# Mutating a nanobody against an archaeal ArnR1-like protein

The starting design was a 116-residue nanobody that laid its three CDR loops and part of its framework across a mostly helical surface of its target, an archaeal ArnR1-like winged helix-turn-helix domain-containing protein. All structures and binding outcomes described here were computed, not measured.

Target sequence: MKARRVERRSQIKIIADILDAIVKVGDARVTYILTAANLSYDRLQRYLNLLLRQGLILERVENDVKIYSITKKGLDFLREFKRIEEFAKAFGIPV

Starting nanobody: QLQLVESGGGLVQAGGSLRLSCTASGSSILMGWFRQGPGKEREFVAYILVQFGFTYYADSVKGRFTISRDNAKNTLYLQMNSLKSEDTAVYYCAAIPRDNPRIAVWGKGTRVTVSS

The two are predicted to dock like this:
């Protein structure tokens, strides 16, 4: 199957991809999130700062390495995102 | 049952501004604005995620329209600046109810006419 032109992901979809990546491993390093969410380092850092400010993730340091974990609020976002995705499909709205 | 009531529509000259309001009777996970111009299908304008405040805009209104919400009043706003004749439409408030998120609820709409 020939690949179609890929539309840019919405901010909300990018946030969901980052949170999904963190959930899958439980405690995630930046290098894992970069690959899993398909982002540049600079863009990921801006999103991580946003998610920290919004309380969707937590940061801690283990052996001089930053580790990210998801919060209850972050899990709530992922649950709501699925509902929003279904609505957006019905109306052709980008997620 | 969630109800949405729009207001603020009217006649305005090109280049002008209007602010639309939509008051909701209950809790939503998403609220947004759609519009239907003469002879056209209903099209997306903007939405906001109620709990998180994240917004998204259609390309045709980005930079000119601002969606916002007053949580205390349970009221959604659309600030429309630099209005063009192609913005002429009936504007509908829409929401995904928190208690029944598989449906969308719609207001009756408010008419915006942009004259040359």
């Amino acid at each position: 199957m020939k690949a179609r032109r890929v539309e840019r992901r919405s901010q909300i979809k990018i946030i969901a991809d980052i949170l999904d990546a963190i959930v899958k491993v439980g405690d995630a390093r930046v290098t894992y999130i970069l690959t899993a969410a398909n982002l540049s380092y600079d863009r990921l850092q801006r999103y991580l700062n946003l998610l920290l400010r919004q309380g969707l993730i937590l940061e801690r340091v283990e052996n001089d390495v930053k580790i990210y974990s998801i919060t209850k609020k972050g899990l709530d976002f992922l649950r709501e995102f699925k509902r929003i995705e279904e609505f957006a499909k019905a109306f052709g709205i980008p997620v | 049952q969630l109800q949405l009531v729009e207001s603020g529509g009217g006649l305005v000259q090109a280049g002008g501004s209007l602010r639309l309001s939509c008051t909701a009777s209950g809790s939503s996970i998403l609220m947004g604005w759609f519009r239907q111009g003469p002879g056209k299908e209903r099209e997306f304008v903007a939405y906001i995620l109620v709990q998180f405040g994240f917004t998204y805009y259609a390309d045709s209104v980005k930079g000119r329209f601002t969606i916002s919400r007053d949580n205390a009043k349970n009221t959604l706003y659309l600030q429309m600046n630099s209005l063009k004749s192609e913005d002429t439409a009936v504007y509908y408030c829409a929401a995904i109810p928190r208690d029944n998120p598989r449906i969308a609820v719609w207001g009756k709409g408010t008419r915006v006419t942009v004259s040359s």

Numbering runs sequentially along each chain, without an antibody scheme. At one end of the interface, binder F52 and F54 covered a largely hydrophobic patch including target I12, I15, L50, L56 and F77. In the middle, binder L30 and L49 met target I84, and farther along, binder F34, F44, A104 and W106 gathered around target F87, F91 and I93. Target K73, D76, E80 and R83 formed a charged rim. Each mutant was made from, and compared with, the best design at that point, the parent sequence.

## Q51N

For the Q51N mutant, predicted affinity held about steady. Binder Q51, in CDR2, only grazed target K73, D76 and E80, and the shorter asparagine grazed just E80. Neither amide appeared to contribute much, and Q51 stayed.

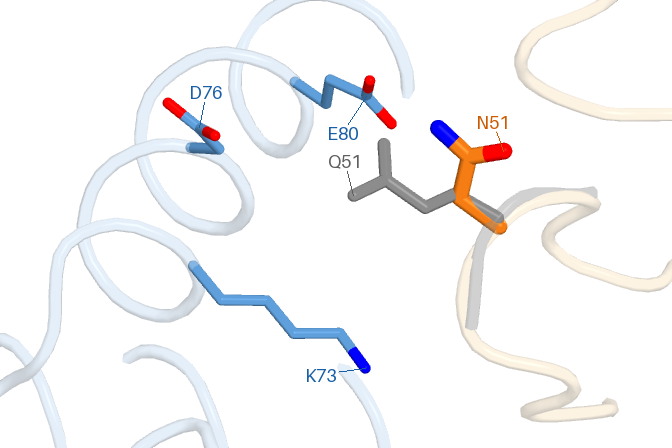
Q51N is shown with the old side chain in gray, the new one in orange, and target K73, D76 and E80 in blue. The close-ups each come from a single predicted structure, whose polar contacts are dashed; the text counts only contacts that most of the models share.

## F52Y

Against the parent sequence, the computed outcome for F52Y was a loss. The CDR2 ring still lay against target L56, K73 and F77, and added a hydrogen bond to the F77 backbone, while binder I29 shifted from target E80 and R83 to I84. The new bond may not have repaid the cost of stripping water from the hydroxyl.

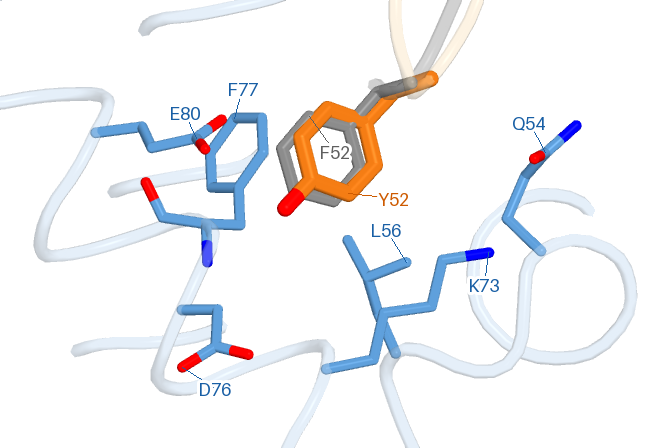
F52Y is shown with target L56, K73 and F77.

## L30R

Following L30R, the nanobody was predicted to bind far more weakly. Binder L30, in CDR1, had rested on target I84. The mutant could not be placed reliably, so its contacts are unknown, but a charge probably suited this hydrophobic stretch poorly.

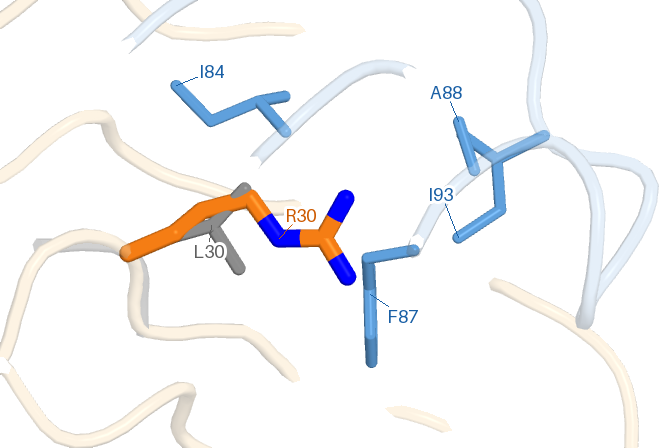
L30R is laid onto the earlier pose, beside target I84, F87, A88 and I93.

## F52R

Once F52R was made, the modelled interaction was severely undermined, and no dependable binding geometry emerged. Arginine presumably could not replace the ring's packing on target L56 and F77, and it may have brought a like charge up against target K73.

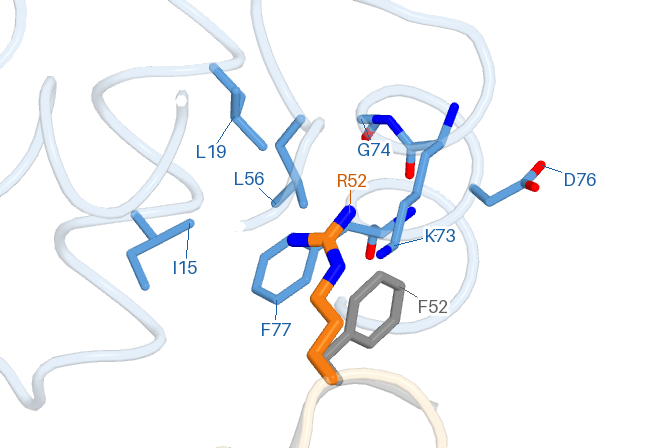
F52R is superimposed on the earlier pose, with target L56, K73, D76 and F77.

## R102K

With R102K installed, the design was a roughly equivalent binder in the prediction. Neither side chain at this CDR3 position kept a consistent contact with the target, so the swap had little to disturb. R102 was retained.

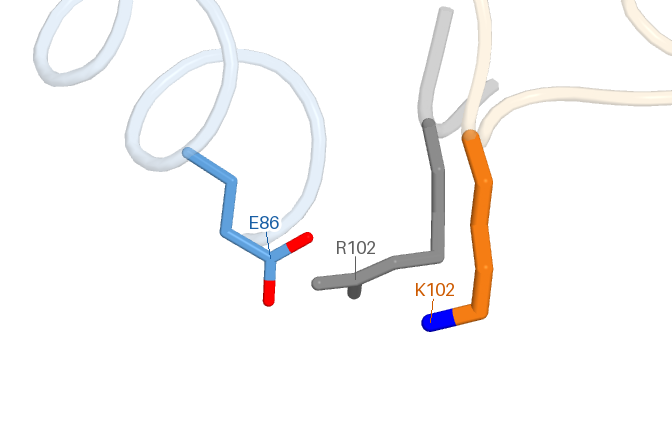
R102K is shown with target E86.

## F54L

The calculation for F54L suggested poorer binding. The CDR2 phenylalanine had spanned target I12, I15, L50, Q54 and F77. Leucine kept I15 and L50 and picked up Q11 but gave up the rest, and binder Y56 came away from target S10. The patch seemed to need the breadth of a ring as well as hydrophobicity.

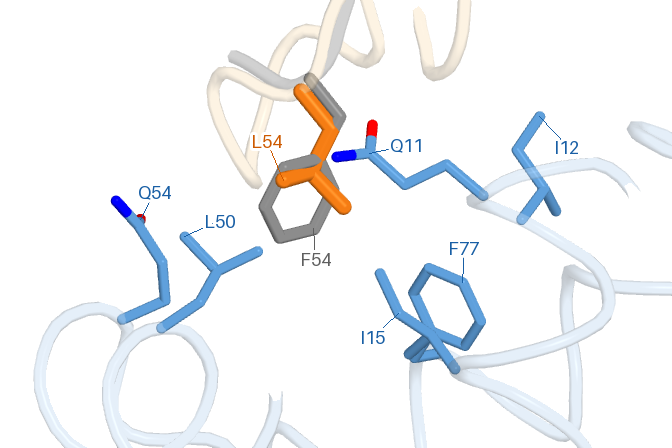
F54L is shown among target Q11, I12, I15, L50, Q54 and F77.

## Q51R

For the Q51R mutant, predicted affinity improved. Where glutamine had merely brushed the rim, arginine lay against target D76 and formed a salt bridge with it. A long, positive side chain could pair with that carboxylate as neither neutral amide could, which likely explains the gain. Q51R entered the parent sequence.

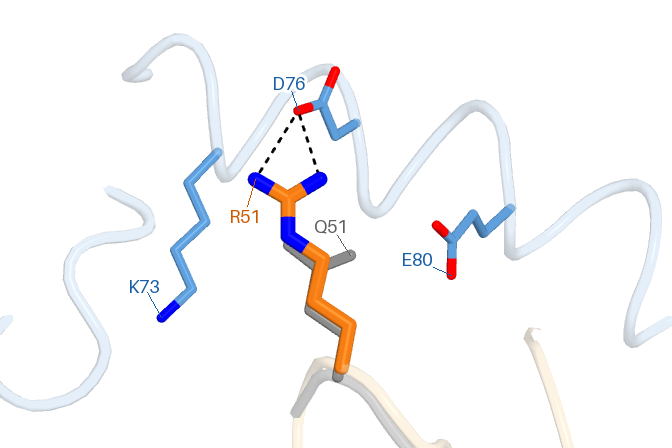
Q51R is shown with target K73, D76 and E80.

## R98Q

Relative to the new parent sequence, R98Q came out as a predicted loss. Binder R98, in CDR3, had made a salt bridge with target E80, whereas glutamine only skimmed target R83. Losing the ion pair is the simplest explanation.

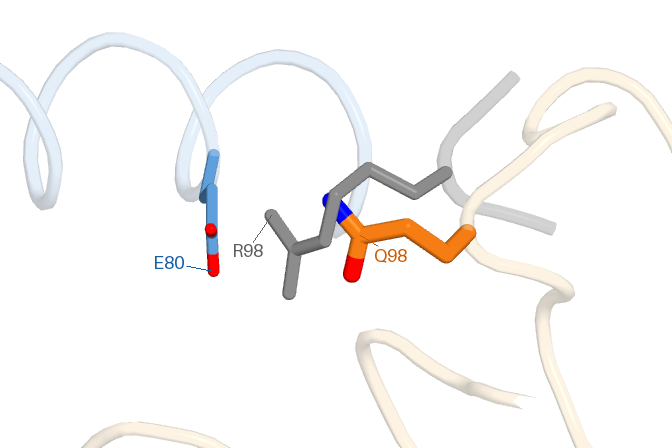
R98Q is shown with target E80.

## F52E

After F52E, computed binding was far weaker. The ring that had covered target L56, K73 and F77 was gone, and the mutant had no trustworthy placement. Since both charges had now fared badly here, the likelier problem was trading a nonpolar ring for a charge of either sign.

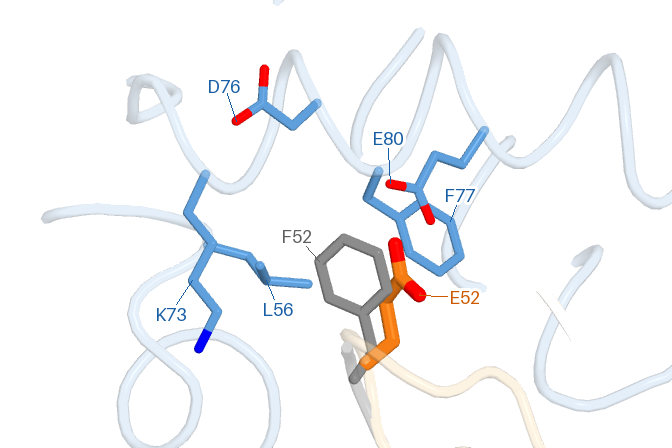
F52E is laid onto the earlier pose, near target L56, K73, D76 and F77.

## I29R

Making I29R greatly weakened the predicted interaction. The CDR1 isoleucine had leaned on target E80 and R83. Arginine formed a salt bridge with E80 but sat close to the positive R83. Although binder F44 gained target P94, binder L30 and F34 lost target F87, and F34 also lost F91. Repulsion and disturbed packing apparently outweighed the new ion pair.

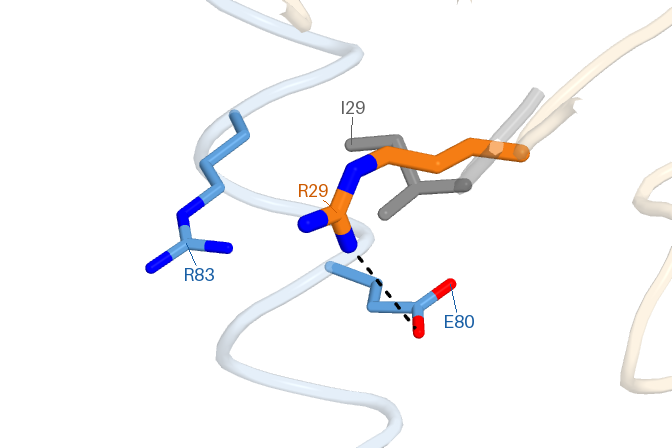
I29R is shown with target E80 and R83.

## D99S

With D99S in place, the nanobody was expected to bind about as well as the parent sequence. Neither aspartate nor serine at this CDR3 position engaged the target steadily, and the mutation was not kept.

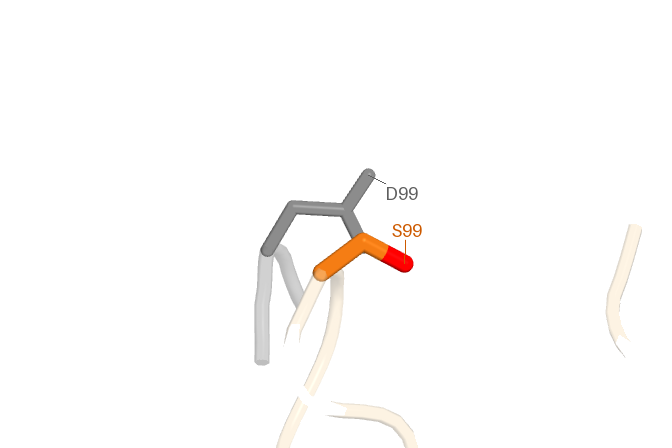
D99S is shown with no target residue near enough to draw.

## L49F

Modelling L49F pointed to better binding. The CDR2 leucine had touched target I12 and I84; phenylalanine kept both and extended to F77, E80 and F81. Elsewhere, binder F54 gained target Q11, binder I96 gained target I84, and the backbone of binder P101 hydrogen-bonded to target R83. The larger ring probably filled space that leucine had left open at the centre of the interface. L49F was carried forward with Q51R.

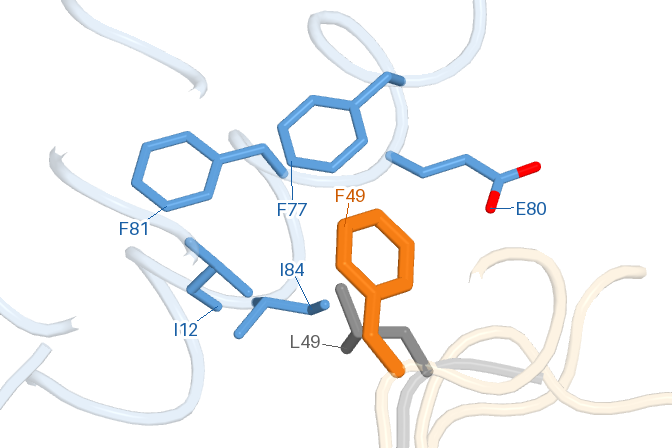
L49F is shown among target I12, F77, E80, F81 and I84.

## P101V

Predicted affinity rose for the P101V mutant. Proline had both packed against target R83 and hydrogen-bonded to it, yet valine made no lasting target contact. Instead, the backbones of binder P97 and D99 bonded to R83 and binder I29 packed against it, while binder L30 lost target F87 and binder F49 lost target F81. The benefit was probably indirect: without the proline ring constraining it, CDR3 may have settled better around R83. P101V joined the parent sequence.

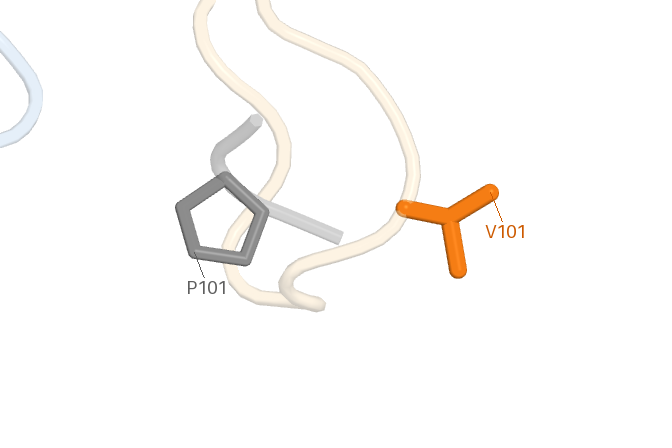
P101V is shown with the old binder laid onto the new pose and no target residue near enough to draw.

## Y56V

The computed result for Y56V was a large loss against the parent sequence. Binder Y56, just past CDR2, had bridged the target loop residues S10 and P94. Valine kept P94 but touched I12 in place of S10. Packing shifted widely, with gains for binder L30, Y47 and F49 and losses for I29, F34 and I96. The tyrosine's reach may have helped set how the whole nanobody sat.

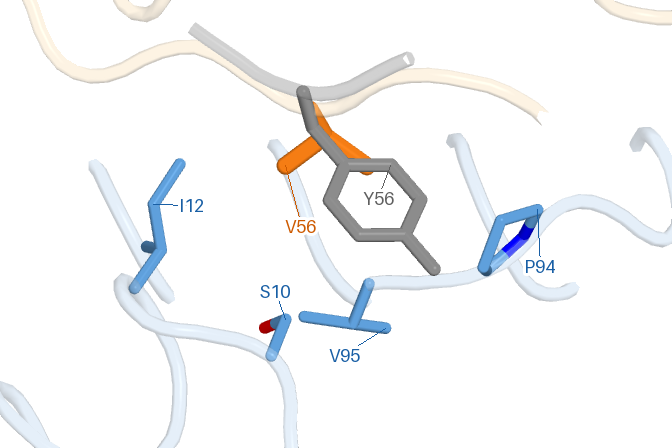
Y56V is shown with target S10, I12, P94 and V95.

## R51K

Following R51K, the nanobody was predicted to bind about as strongly as before. Lysine preserved the salt bridge to target D76 and avoided arginine's approach to the like-charged target R79, while binder F52 took over the packing on D76. The positive charge seemed to be what mattered, and R51 stayed.

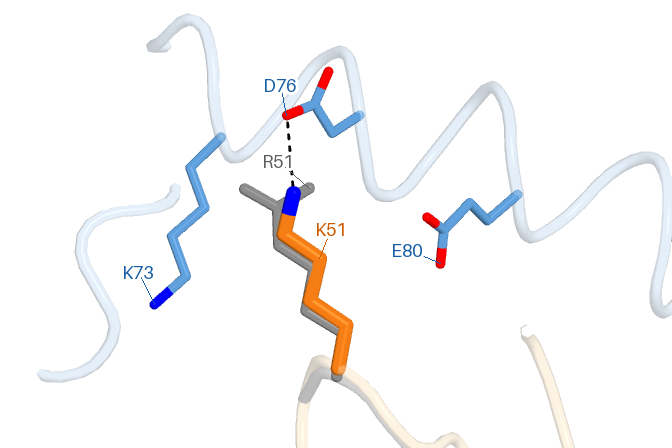
R51K is shown with target K73, D76 and E80.

## D99S alongside L49F/Q51R/P101V

When D99S was made in this later parent sequence, the modelled interaction was essentially preserved. Binder residue 99 now hydrogen-bonded to target R83, but through its backbone, which serine could do equally well. Another backbone bond to R83 passed from binder R102 to R98. D99 was retained.

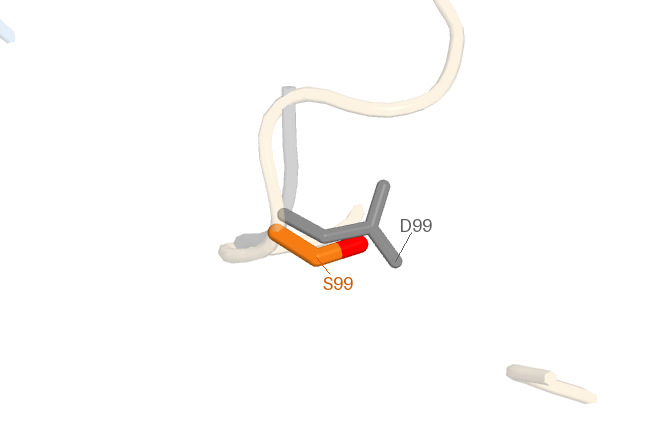
D99S is shown without target residues, none being near enough to draw.

## L30Y

With L30Y installed, the design was predicted to be a far inferior binder. Tyrosine kept leucine's contact with target I84 and added F87, and binder F49 and W106 also gained packing. However, binder F34 and A104 both lost target F91, and binder I29 lost target I84. Taken with L30R, this suggested a site with little tolerance for a bigger, more polar side chain.

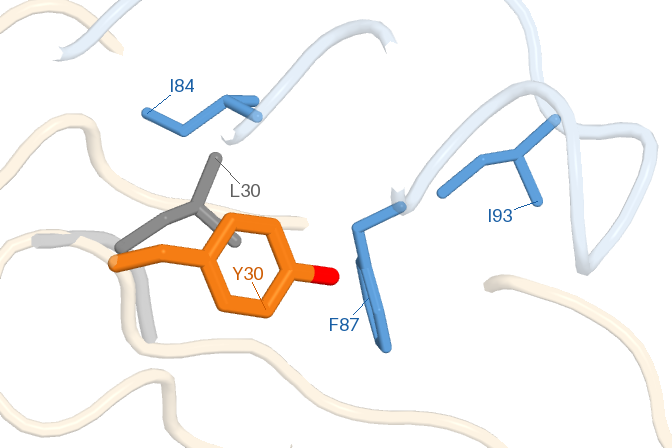
L30Y is shown with target I84, F87 and I93.

## F49N

The prediction for F49N indicated much poorer binding. Phenylalanine had lain against target I12, F77, E80 and I84, and with asparagine no reliable complex emerged. The order at this position, phenylalanine over leucine and asparagine far below phenylalanine, fitted a need for nonpolar bulk.

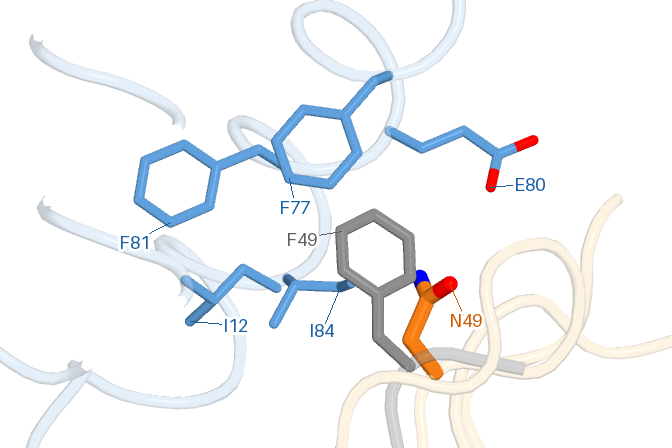
F49N is shown with target I12, F77, E80, F81 and I84.

## The final design, L49F/Q51R/P101V

The best design overall was L49F/Q51R/P101V. It was predicted to bind far better than the starting nanobody, and its interface was modelled with confidence.

Final sequence: QLQLVESGGGLVQAGGSLRLSCTASGSSILMGWFRQGPGKEREFVAYIFVRFGFTYYADSVKGRFTISRDNAKNTLYLQMNSLKSEDTAVYYCAAIPRDNVRIAVWGKGTRVTVSS

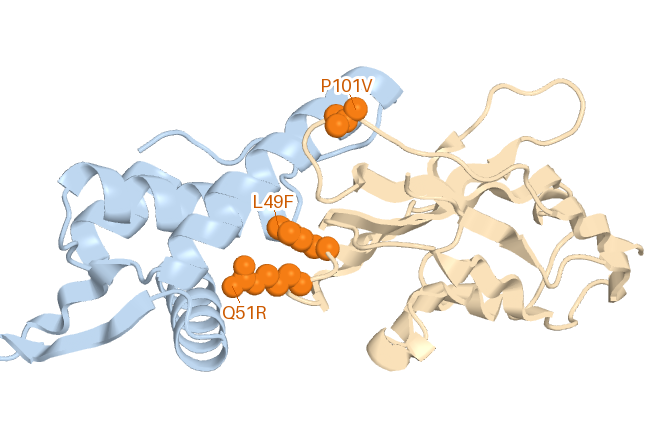
The whole complex is shown with the target in pale blue, the binder in pale orange and the L49F/Q51R/P101V side chains as orange spheres.

## What this target wants from a binder

The predictions favored a broad hydrophobic interface built on aromatic rings: binder F49 on target I12, F77 and I84, binder F52 on target L56, K73 and F77, binder F54 around target I15 and L50, and binder Y56 across target S10 and P94. Leucine was the best residue tried at binder position 30, against target I84. Binder F34, A104 and W106 covered target F91, though they were never mutated.

Along the rim, the predictions favored arginine or lysine at binder position 51 for target D76, arginine at 98 for target E80, and valine over proline at 101, with the CDR3 backbone bonding to target R83. The swaps tried at binder positions 99 and 102 mattered little. The changes to avoid on the binder were a charge or hydroxyl at 52, smaller side chains at 49, 54 or 56, a larger and more polar residue at 30, and arginine at 29 beside target R83. An added hydrogen bond or salt bridge did not improve predicted binding where the surrounding packing was disturbed.